Substitutions in an antibody Fv directed at an AlpA family phage regulatory protein

The starting design was an antibody Fv modelled against the helices and loops of an AlpA family phage regulatory protein from Mesorhizobium. However plausible, the structures and binding effects described here were computed, not measured.

Target sequence: MTLIPLDKLPSKGINYSRNYIDKLIKDDRFPKPVFLSPRRRAFIEADIDAWVQARVDQPDLHRPPPQEPKEPKRVDHDEVAA

Starting design: VH: EVQLQQSGAELVKPGASVKLSCTASGFTGTWHPDHWVKQRPEQGLEWIGRINQYTGKTKYDPKFQGKATITADTSSNTAYLQLSSLTSEDTAVYYCARGHAMLYWGQGTTLTVSS VL: DIVLTQSQKFMSTSVGDRVSVTCKASQNVEDELAWYQQKPGQSPKALIYSATSRKSGVPDRFTGSGSGTDFTLTISNVQSEDLAEYFCQQSEETPFTFGGGTKLEIK

In silico complex, binder last:
Amino acid sequence: MTLIPLDKLPSKGINYSRNYIDKLIKDDRFPKPVFLSPRRRAFIEADIDAWVQARVDQPDLHRPPPQEPKEPKRVDHDEVAA
Amino acid sequence: EVQLQQSGAELVKPGASVKLSCTASGFTGTWHPDHWVKQRPEQGLEWIGRINQYTGKTKYDPKFQGKATITADTSSNTAYLQLSSLTSEDTAVYYCARGHAMLYWGQGTTLTVSS
Amino acid sequence: DIVLTQSQKFMSTSVGDRVSVTCKASQNVEDELAWYQQKPGQSPKALIYSATSRKSGVPDRFTGSGSGTDFTLTISNVQSEDLAEYFCQQSEETPFTFGGGTKLEIK
Repeated sequence: MTLIPLDKLPSKGINYSRNYIDKLIKDDRFPKPVFLSPRRRAFIEADIDAWVQARVDQPDLHRPPPQEPKEPKRVDHDEVAA
Repeated sequence: EVQLQQSGAELVKPGASVKLSCTASGFTGTWHPDHWVKQRPEQGLEWIGRINQYTGKTKYDPKFQGKATITADTSSNTAYLQLSSLTSEDTAVYYCARGHAMLYWGQGTTLTVSS
Repeated sequence: DIVLTQSQKFMSTSVGDRVSVTCKASQNVEDELAWYQQKPGQSPKALIYSATSRKSGVPDRFTGSGSGTDFTLTISNVQSEDLAEYFCQQSEETPFTFGGGTKLEIK
């Protein structure tokens, strides 16, 4: 079992803000993290890979980034090559 | 091509239980929420609940808790809706739908509960 | 529960016209609003998701607009095959809920 921290999700092509990921987790739309401590959380890599595969299967369900920008307005957030 | 194929029409007696199925094809992943929706001619569409095929986690409209049980067999990419203690109010067409925004729908299964 | 109100239950139009179907949510649903078409004897077909995004394969004469509580599905250049019932659905908060529907008749 391999764990992946939140800040390494871009290596999987997931370029969402922390707030958006938290919303998705609350809504059961993103894998739940495991807590390594009360303030440290990570994701099971296999869960992330399964989530990514399902989005590849359903390109219409690929959502744009959150409407409120967390970064400069010209940041391109849809390209994370492996 | 992607498809949700539902089981055939059911005619059952009041008090019985029934288990409807919905099999997805054309999808390779398993992180898919599968929903069940009830439609009666004068009542419109009612969301019953959903199951995540990967986690097995369910969510129900409270008015269907105790009536409906949603399960899944991830290896066959199939979701199930079991309805218990059937009454005439359960006579309806039942749809499965896949995705948070329900972009893919099955053909529907007609359930008739008749004494 | 979030109530979705489609204030017009029936609308009548002619081929080539432009028609707008409205949906009002009882509370903010952000952009988590979808539109479906259901033709007689058929299952629902998704048209719009995330308030404004057209599902692939849906003609560009179908346009979704709005956010928050007020949403509109606009059908431009109405075709005879657009005879159907149209309903909105919110996926912001469980239980997910549907509008009561708007039946579009073509003269």

Residues are numbered sequentially along each chain. The prefixes H: and L: mark the binder's heavy and light chains, and unprefixed residues belong to the target.

In the starting pose, H:Trp31 of CDR-H1 lay against a hydrophobic patch formed by Phe30, Pro31 and Trp51. CDR-H2 made hydrogen bonds from H:Arg50 to the Asp27 backbone and from H:Tyr54 to Asp47, while CDR-H3 rested on Arg29, Gln58, Asp60 and Leu61. The light chain also met Asp60, and supplied salt bridges from L:Glu32 to Arg29 and Arg63 and from L:Glu92 to Lys23.

1. The H:W31Y substitution was predicted to leave the binder far less able to bind the target. The tryptophan had covered Phe30, Pro31 and Trp51, whereas the tyrosine variant could not be placed reliably. A smaller, more polar ring probably suited this hydrophobic patch less well. The starting sequence remained the working design.

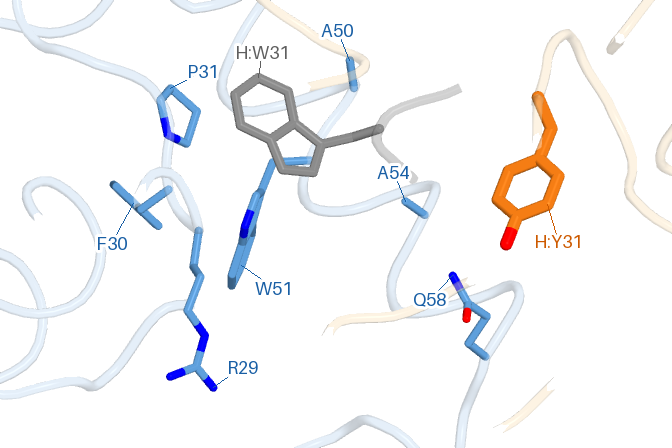
H:W31Y is overlaid on the earlier pose near Phe30, Pro31 and Trp51, with the old side chain gray, the new one orange and target residues blue. Only one of the repeated predictions is pictured each time, with dashes for its possible hydrogen bonds; the description keeps to bonds found in a majority of the models.

2. For H:T28K + H:P33F + H:K57I, predicted affinity rose relative to the working design. H:Lys28 lay against Asp57, giving up the threonine's hydrogen bonds to Gln53 and Asp57. H:Phe33 covered Asp28 and Arg29, where proline had made no lasting contact, and H:Ile57 met Asp28 in place of a lysine close to Lys32. The light chain also reached Pro65 and Pro66. Added packing and relief of charge repulsion may both have helped, but their shares could not be separated. All three substitutions were carried forward.

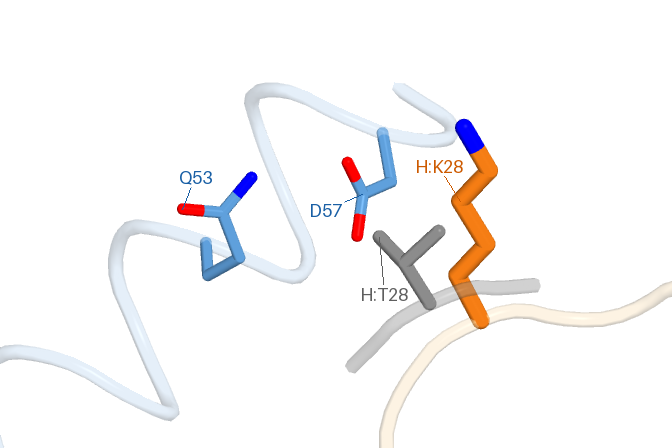
H:T28K is shown with Gln53 and Asp57.

3. When L:E30D was introduced, computed affinity held about level. Neither acidic side chain engaged the target steadily from this CDR-L1 position, which probably explained why shortening it mattered little. The light-chain contacts with Pro65 and Pro66 disappeared at no evident cost. The substitution was not retained.

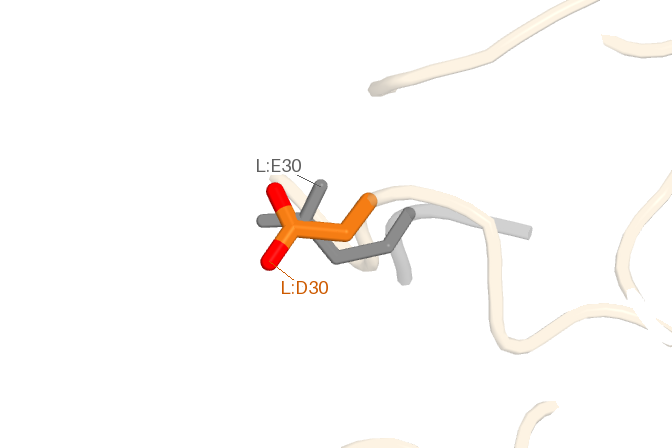
L:E30D is shown with no target residue near enough to be drawn.

4. The H:F27Y variant was expected to bind about as well as the working design. In CDR-H1, phenylalanine had touched Leu61, and tyrosine reached Asp57 and Gln58 too. New hydrogen bonds appeared elsewhere, but H:Lys28 and H:Leu103 lost packing, so the changes may have offset one another. Phenylalanine was kept.

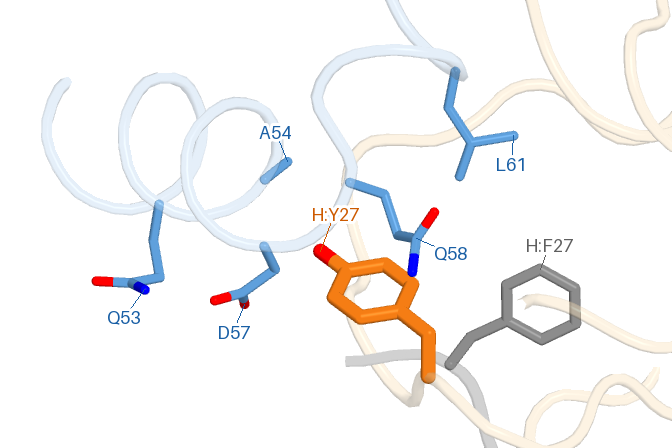
H:F27Y is shown beside Asp57, Gln58 and Leu61.

5. For H:N52W, modelled affinity fell sharply. In the working design, H:Asn52 of CDR-H2 was hydrogen-bonded to Asp28. Tryptophan still touched that residue but lost the bond, and the bonds from H:Thr55 to Asp28 and from H:Arg50 to the Asp27 backbone went with it. The bulky ring apparently disrupted a polar network, which extra packing by H:Trp31 did not make up for. The variant was discarded.

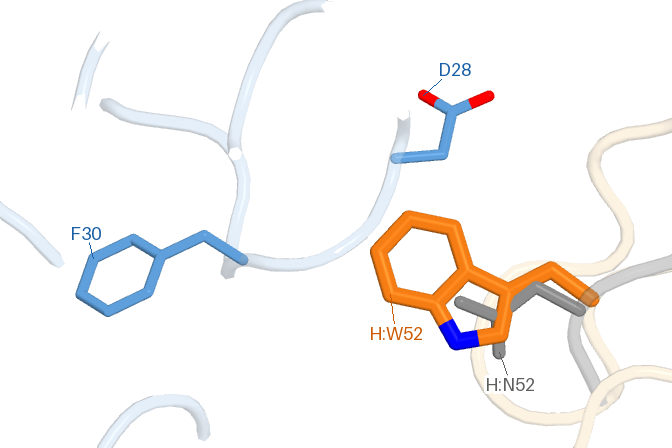
H:N52W is shown with Asp28 and Phe30.

6. When H:W31Y was tried again, now in the updated working design, predicted affinity fell. Tyrosine kept the contact with Trp51 and made a backbone hydrogen bond to His62, but no longer covered Phe30 or Pro31. This suggested that the breadth of the indole ring was needed to span the patch, and tryptophan stayed.

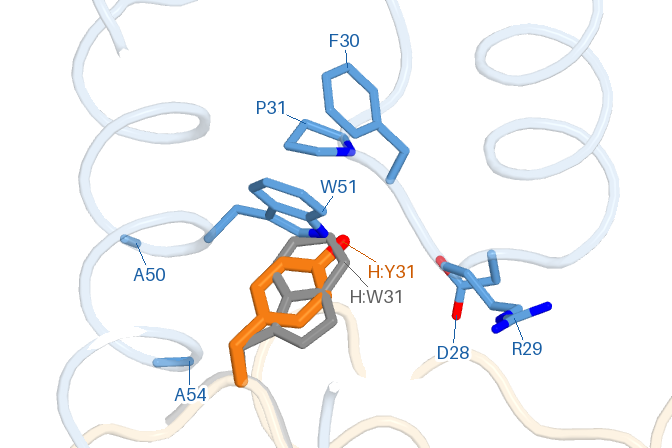
H:W31Y is shown near Phe30, Pro31 and Trp51.

7. The H:N52G + H:T55V + L:D31S variant was predicted to be far less able to bind. Glycine removed one side chain bonded to Asp28, and valine replaced the other's hydroxyl with a methyl group, only grazing Asp28 and Phe30. L:Ser31 lost the aspartate's contact with Pro66. H:Arg50 and H:Lys59 formed salt bridges to Asp28, but these seemed a poor replacement for the neutral hydrogen bonds. No substitution was tested alone, and none was kept.

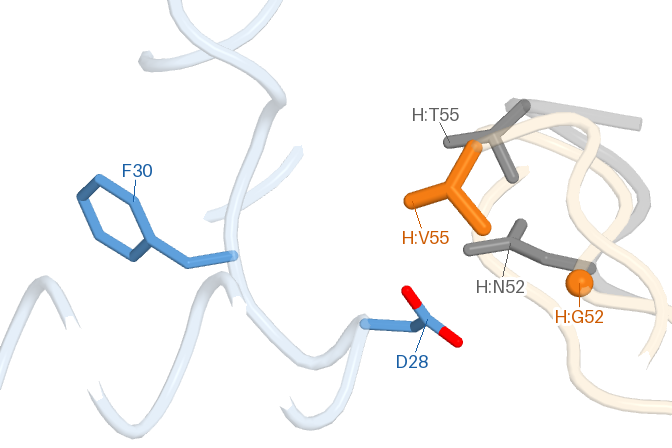
H:N52G + H:T55V is shown with Asp28 and Phe30.

8. For H:F33W, computed affinity dropped below that of the working design. Like phenylalanine, tryptophan lay on Asp28 and Arg29, and it added a hydrogen bond to the Asp28 backbone, while H:Ile57 reached Lys32. These contacts did not explain the decline. Phenylalanine was retained.

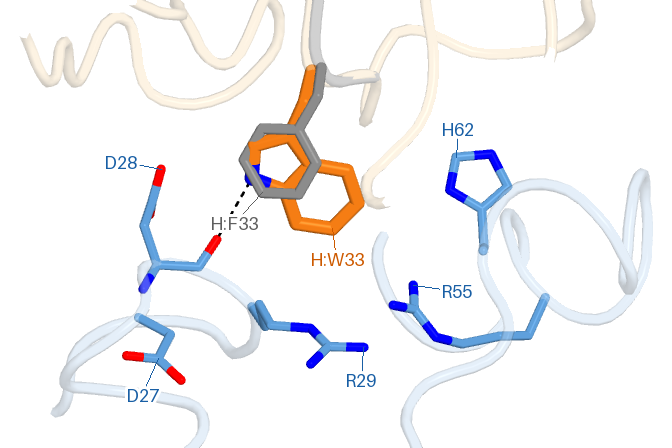
H:F33W is shown among Asp27, Asp28, Arg29, Arg55 and His62.

9. With L:S56Y in the binder, predicted affinity was essentially unchanged. The CDR-L2 serine had only brushed Asp60, and tyrosine found no consistent partner. This peripheral site appeared to accommodate a ring without benefiting from it, and the working design stood.

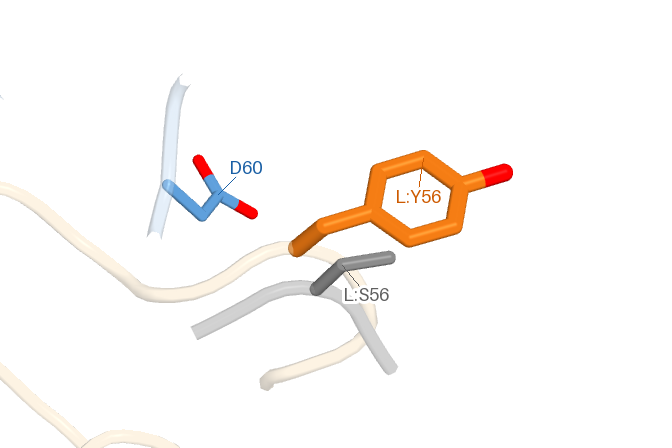
L:S56Y is shown near Asp60.

10. The H:F33M + H:Y54R + H:I57L variant was expected to bind less well. Methionine kept the contact with Asp28 but lost Arg29. Arginine formed a salt bridge to Asp47 in place of the tyrosine's hydrogen bond and its packing against Asp47 and Ala50, while leucine met Asp28 as isoleucine had. Losing two aromatic surfaces may have outweighed the new charge pair. The set was not adopted.

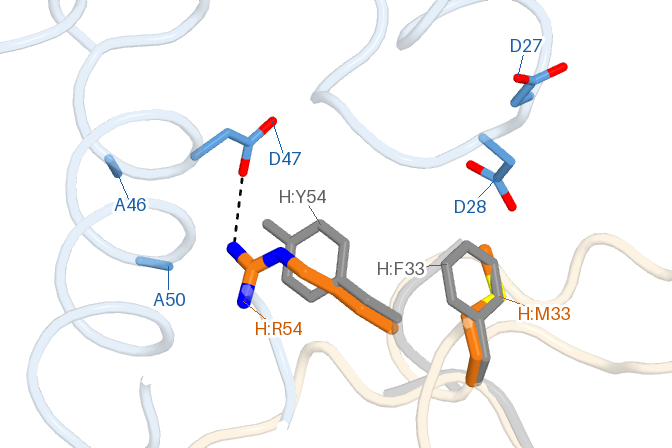
H:F33M + H:Y54R is shown near Asp28, Asp47 and Ala50, with the earlier binder overlaid on the new pose.

11. For H:F27I + H:N52F + L:S50G, modelled affinity fell steeply. The original residues had respectively touched Leu61, bonded to Asp28 and skimmed Arg63, but the variant gave no trustworthy pose for comparison. A large ring replacing H:Asn52 recalled trial 5, although the other substitutions could have contributed. All were discarded.

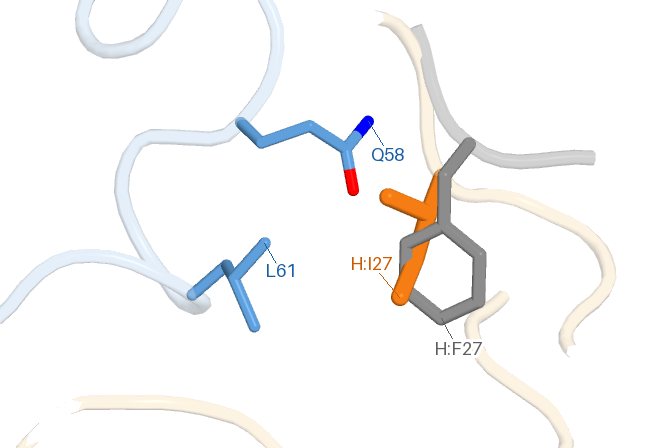
H:F27I is shown with Gln58 and Leu61.

12. When H:W31M + H:Y104F + L:D31L was introduced, predicted affinity was greatly reduced. The replaced residues had contacted the hydrophobic patch, Leu61 and Pro66, respectively, and the variant's position on the target was uncertain. Given trials 1 and 6, loss of the indole was the likeliest cause, though it was not isolated here. The working design was unchanged.

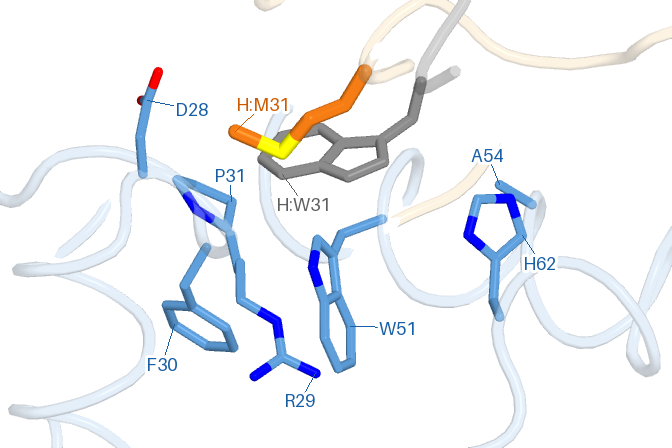
H:W31M is shown near Phe30, Pro31 and Trp51.

13. The H:G99Q substitution was predicted to leave the binder far better able to bind the target. In CDR-H3, glycine had scarcely reached Leu61, whereas glutamine lay against it and hydrogen-bonded to Gln58. Its methylene groups and terminal amide plausibly suited these neighbouring nonpolar and polar residues. H:Lys28 gained a salt bridge to Asp57 and contact with Val56, and H:His32 met Ala54, while H:Phe27, H:Leu103 and H:Tyr104 ceased to pack against Leu61. The substitution was carried forward.

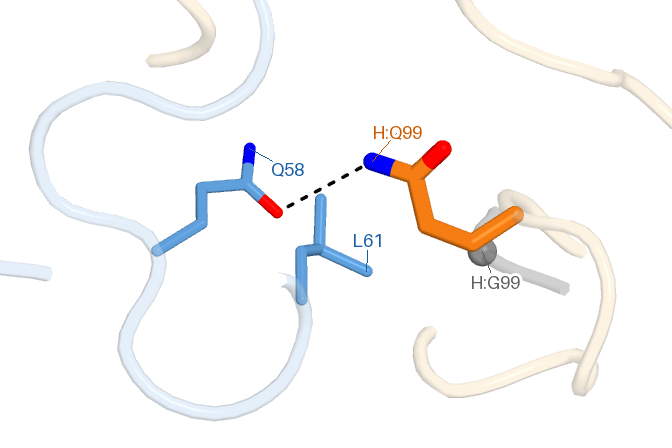
H:G99Q is shown with Gln58 and Leu61.

14. For H:W31F + H:N52Y + L:S50W, computed affinity fell far below that of the new working design. No dependable pose emerged. L:Ser50 had lacked a stable contact, but H:Trp31 had covered the hydrophobic patch and H:Asn52 had bonded to both the side chain and backbone of Asp28. The heavy-chain substitutions were therefore the more probable causes. None of the three was kept.

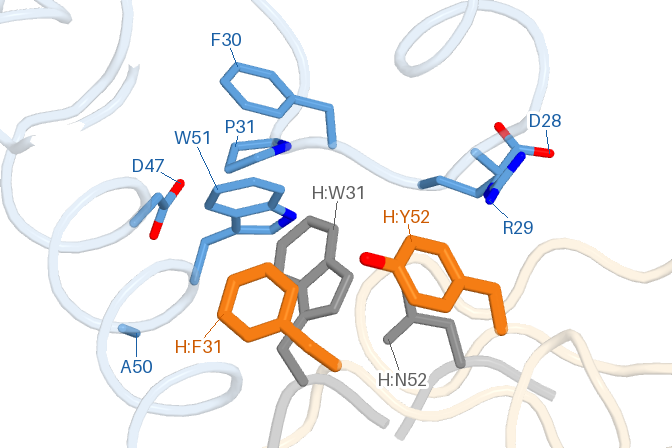
H:W31F + H:N52Y is shown with Asp28, Phe30, Pro31 and Trp51.

15. When H:H32W was placed in CDR-H1, predicted affinity declined. Histidine had rested on Ala54, and tryptophan extended to Gln58 and Leu61 as well. The wider contact offered no direct explanation, although the ring may have crowded the surface already used by H:Gln99. Histidine was retained.

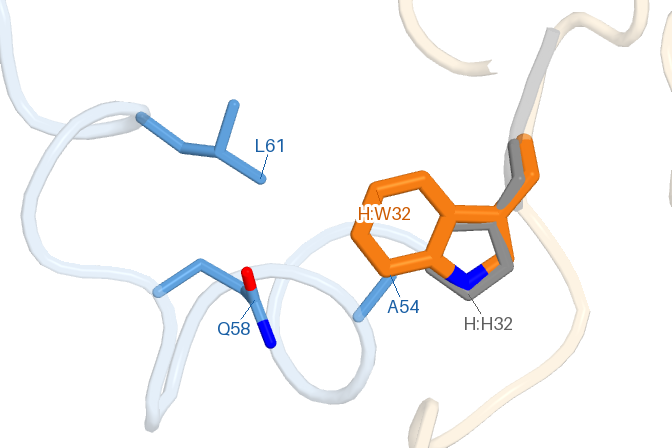
H:H32W is shown beside Ala54, Gln58 and Leu61.

16. The H:H32Y + H:K59Y + H:L103R variant was expected to be less able to bind. H:Tyr32 stayed on Ala54 and bonded to Asp57, while H:Tyr59, like the lysine, made no persistent contact. H:Arg103 paired with Asp60 and lay on Leu61, both of which leucine had only grazed. However, H:Lys28 lost its Asp57 salt bridge and Val56 contact, and H:His100 lost its hydrogen bond to Arg29. The new interactions seemed to come at the expense of established ones, and the variant was set aside.

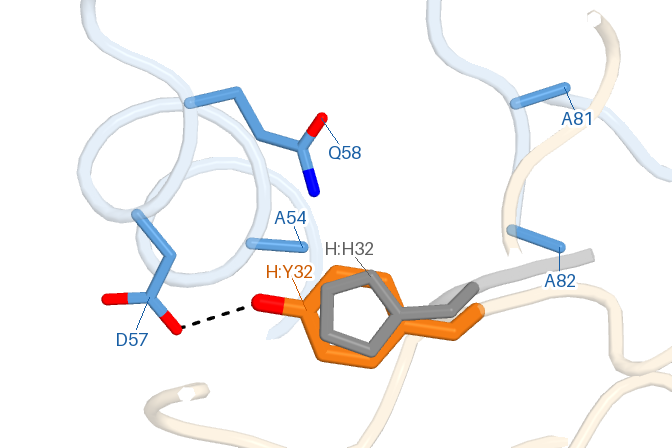
H:H32Y is shown with Ala54, Asp57 and Gln58.

The best design overall was that of trial 13, which carried H:T28K + H:P33F + H:K57I + H:G99Q. It was predicted to bind far better than the starting design, and its interface was modelled with confidence.

Final design: VH: EVQLQQSGAELVKPGASVKLSCTASGFKGTWHFDHWVKQRPEQGLEWIGRINQYTGITKYDPKFQGKATITADTSSNTAYLQLSSLTSEDTAVYYCARQHAMLYWGQGTTLTVSS VL: DIVLTQSQKFMSTSVGDRVSVTCKASQNVEDELAWYQQKPGQSPKALIYSATSRKSGVPDRFTGSGSGTDFTLTISNVQSEDLAEYFCQQSEETPFTFGGGTKLEIK

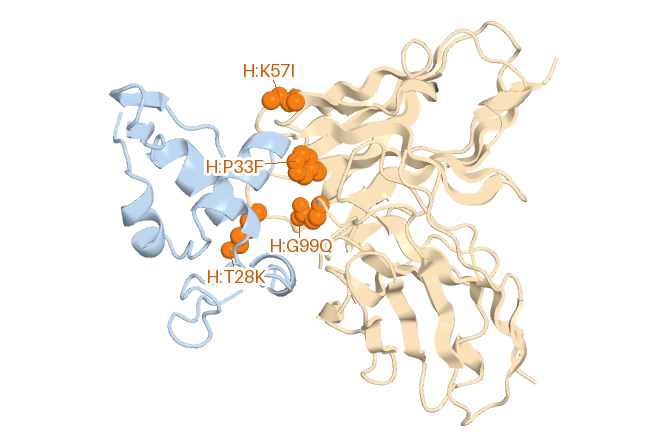
The whole final complex is shown with the target pale blue, the binder pale orange and the side chains that differ from the start as orange spheres.

For this target, the predictions favoured three features most clearly: the broad indole of H:Trp31 across Phe30, Pro31 and Trp51; the compact amide of H:Asn52, accompanied by H:Thr55, bonding to Asp28; and the longer amide of H:Gln99 reaching Gln58 and Leu61. They also favoured, as a group, a positive H:Lys28 near Asp57, an aromatic H:Phe33 over Asp28 and Arg29, and an uncharged H:Ile57 in place of a lysine near Lys32. Around these, H:Tyr54 bonded to Asp47, L:Tyr49 and L:Ser56 to Asp60, and the acidic L:Glu32 and L:Glu92 paired with Arg29 and Lys23, although the individual value of these contacts was not established.

The predictions argued against a smaller side chain in place of H:Trp31, a ring in place of H:Asn52, and larger rings in place of H:His32 or H:Phe33. Additional contacts alone were a poor guide. The largest predicted gain came from giving a glycine at the interface a side chain that matched the surface opposite, while leaving the hydrophobic patch covered and the Asp28 hydrogen bonds intact.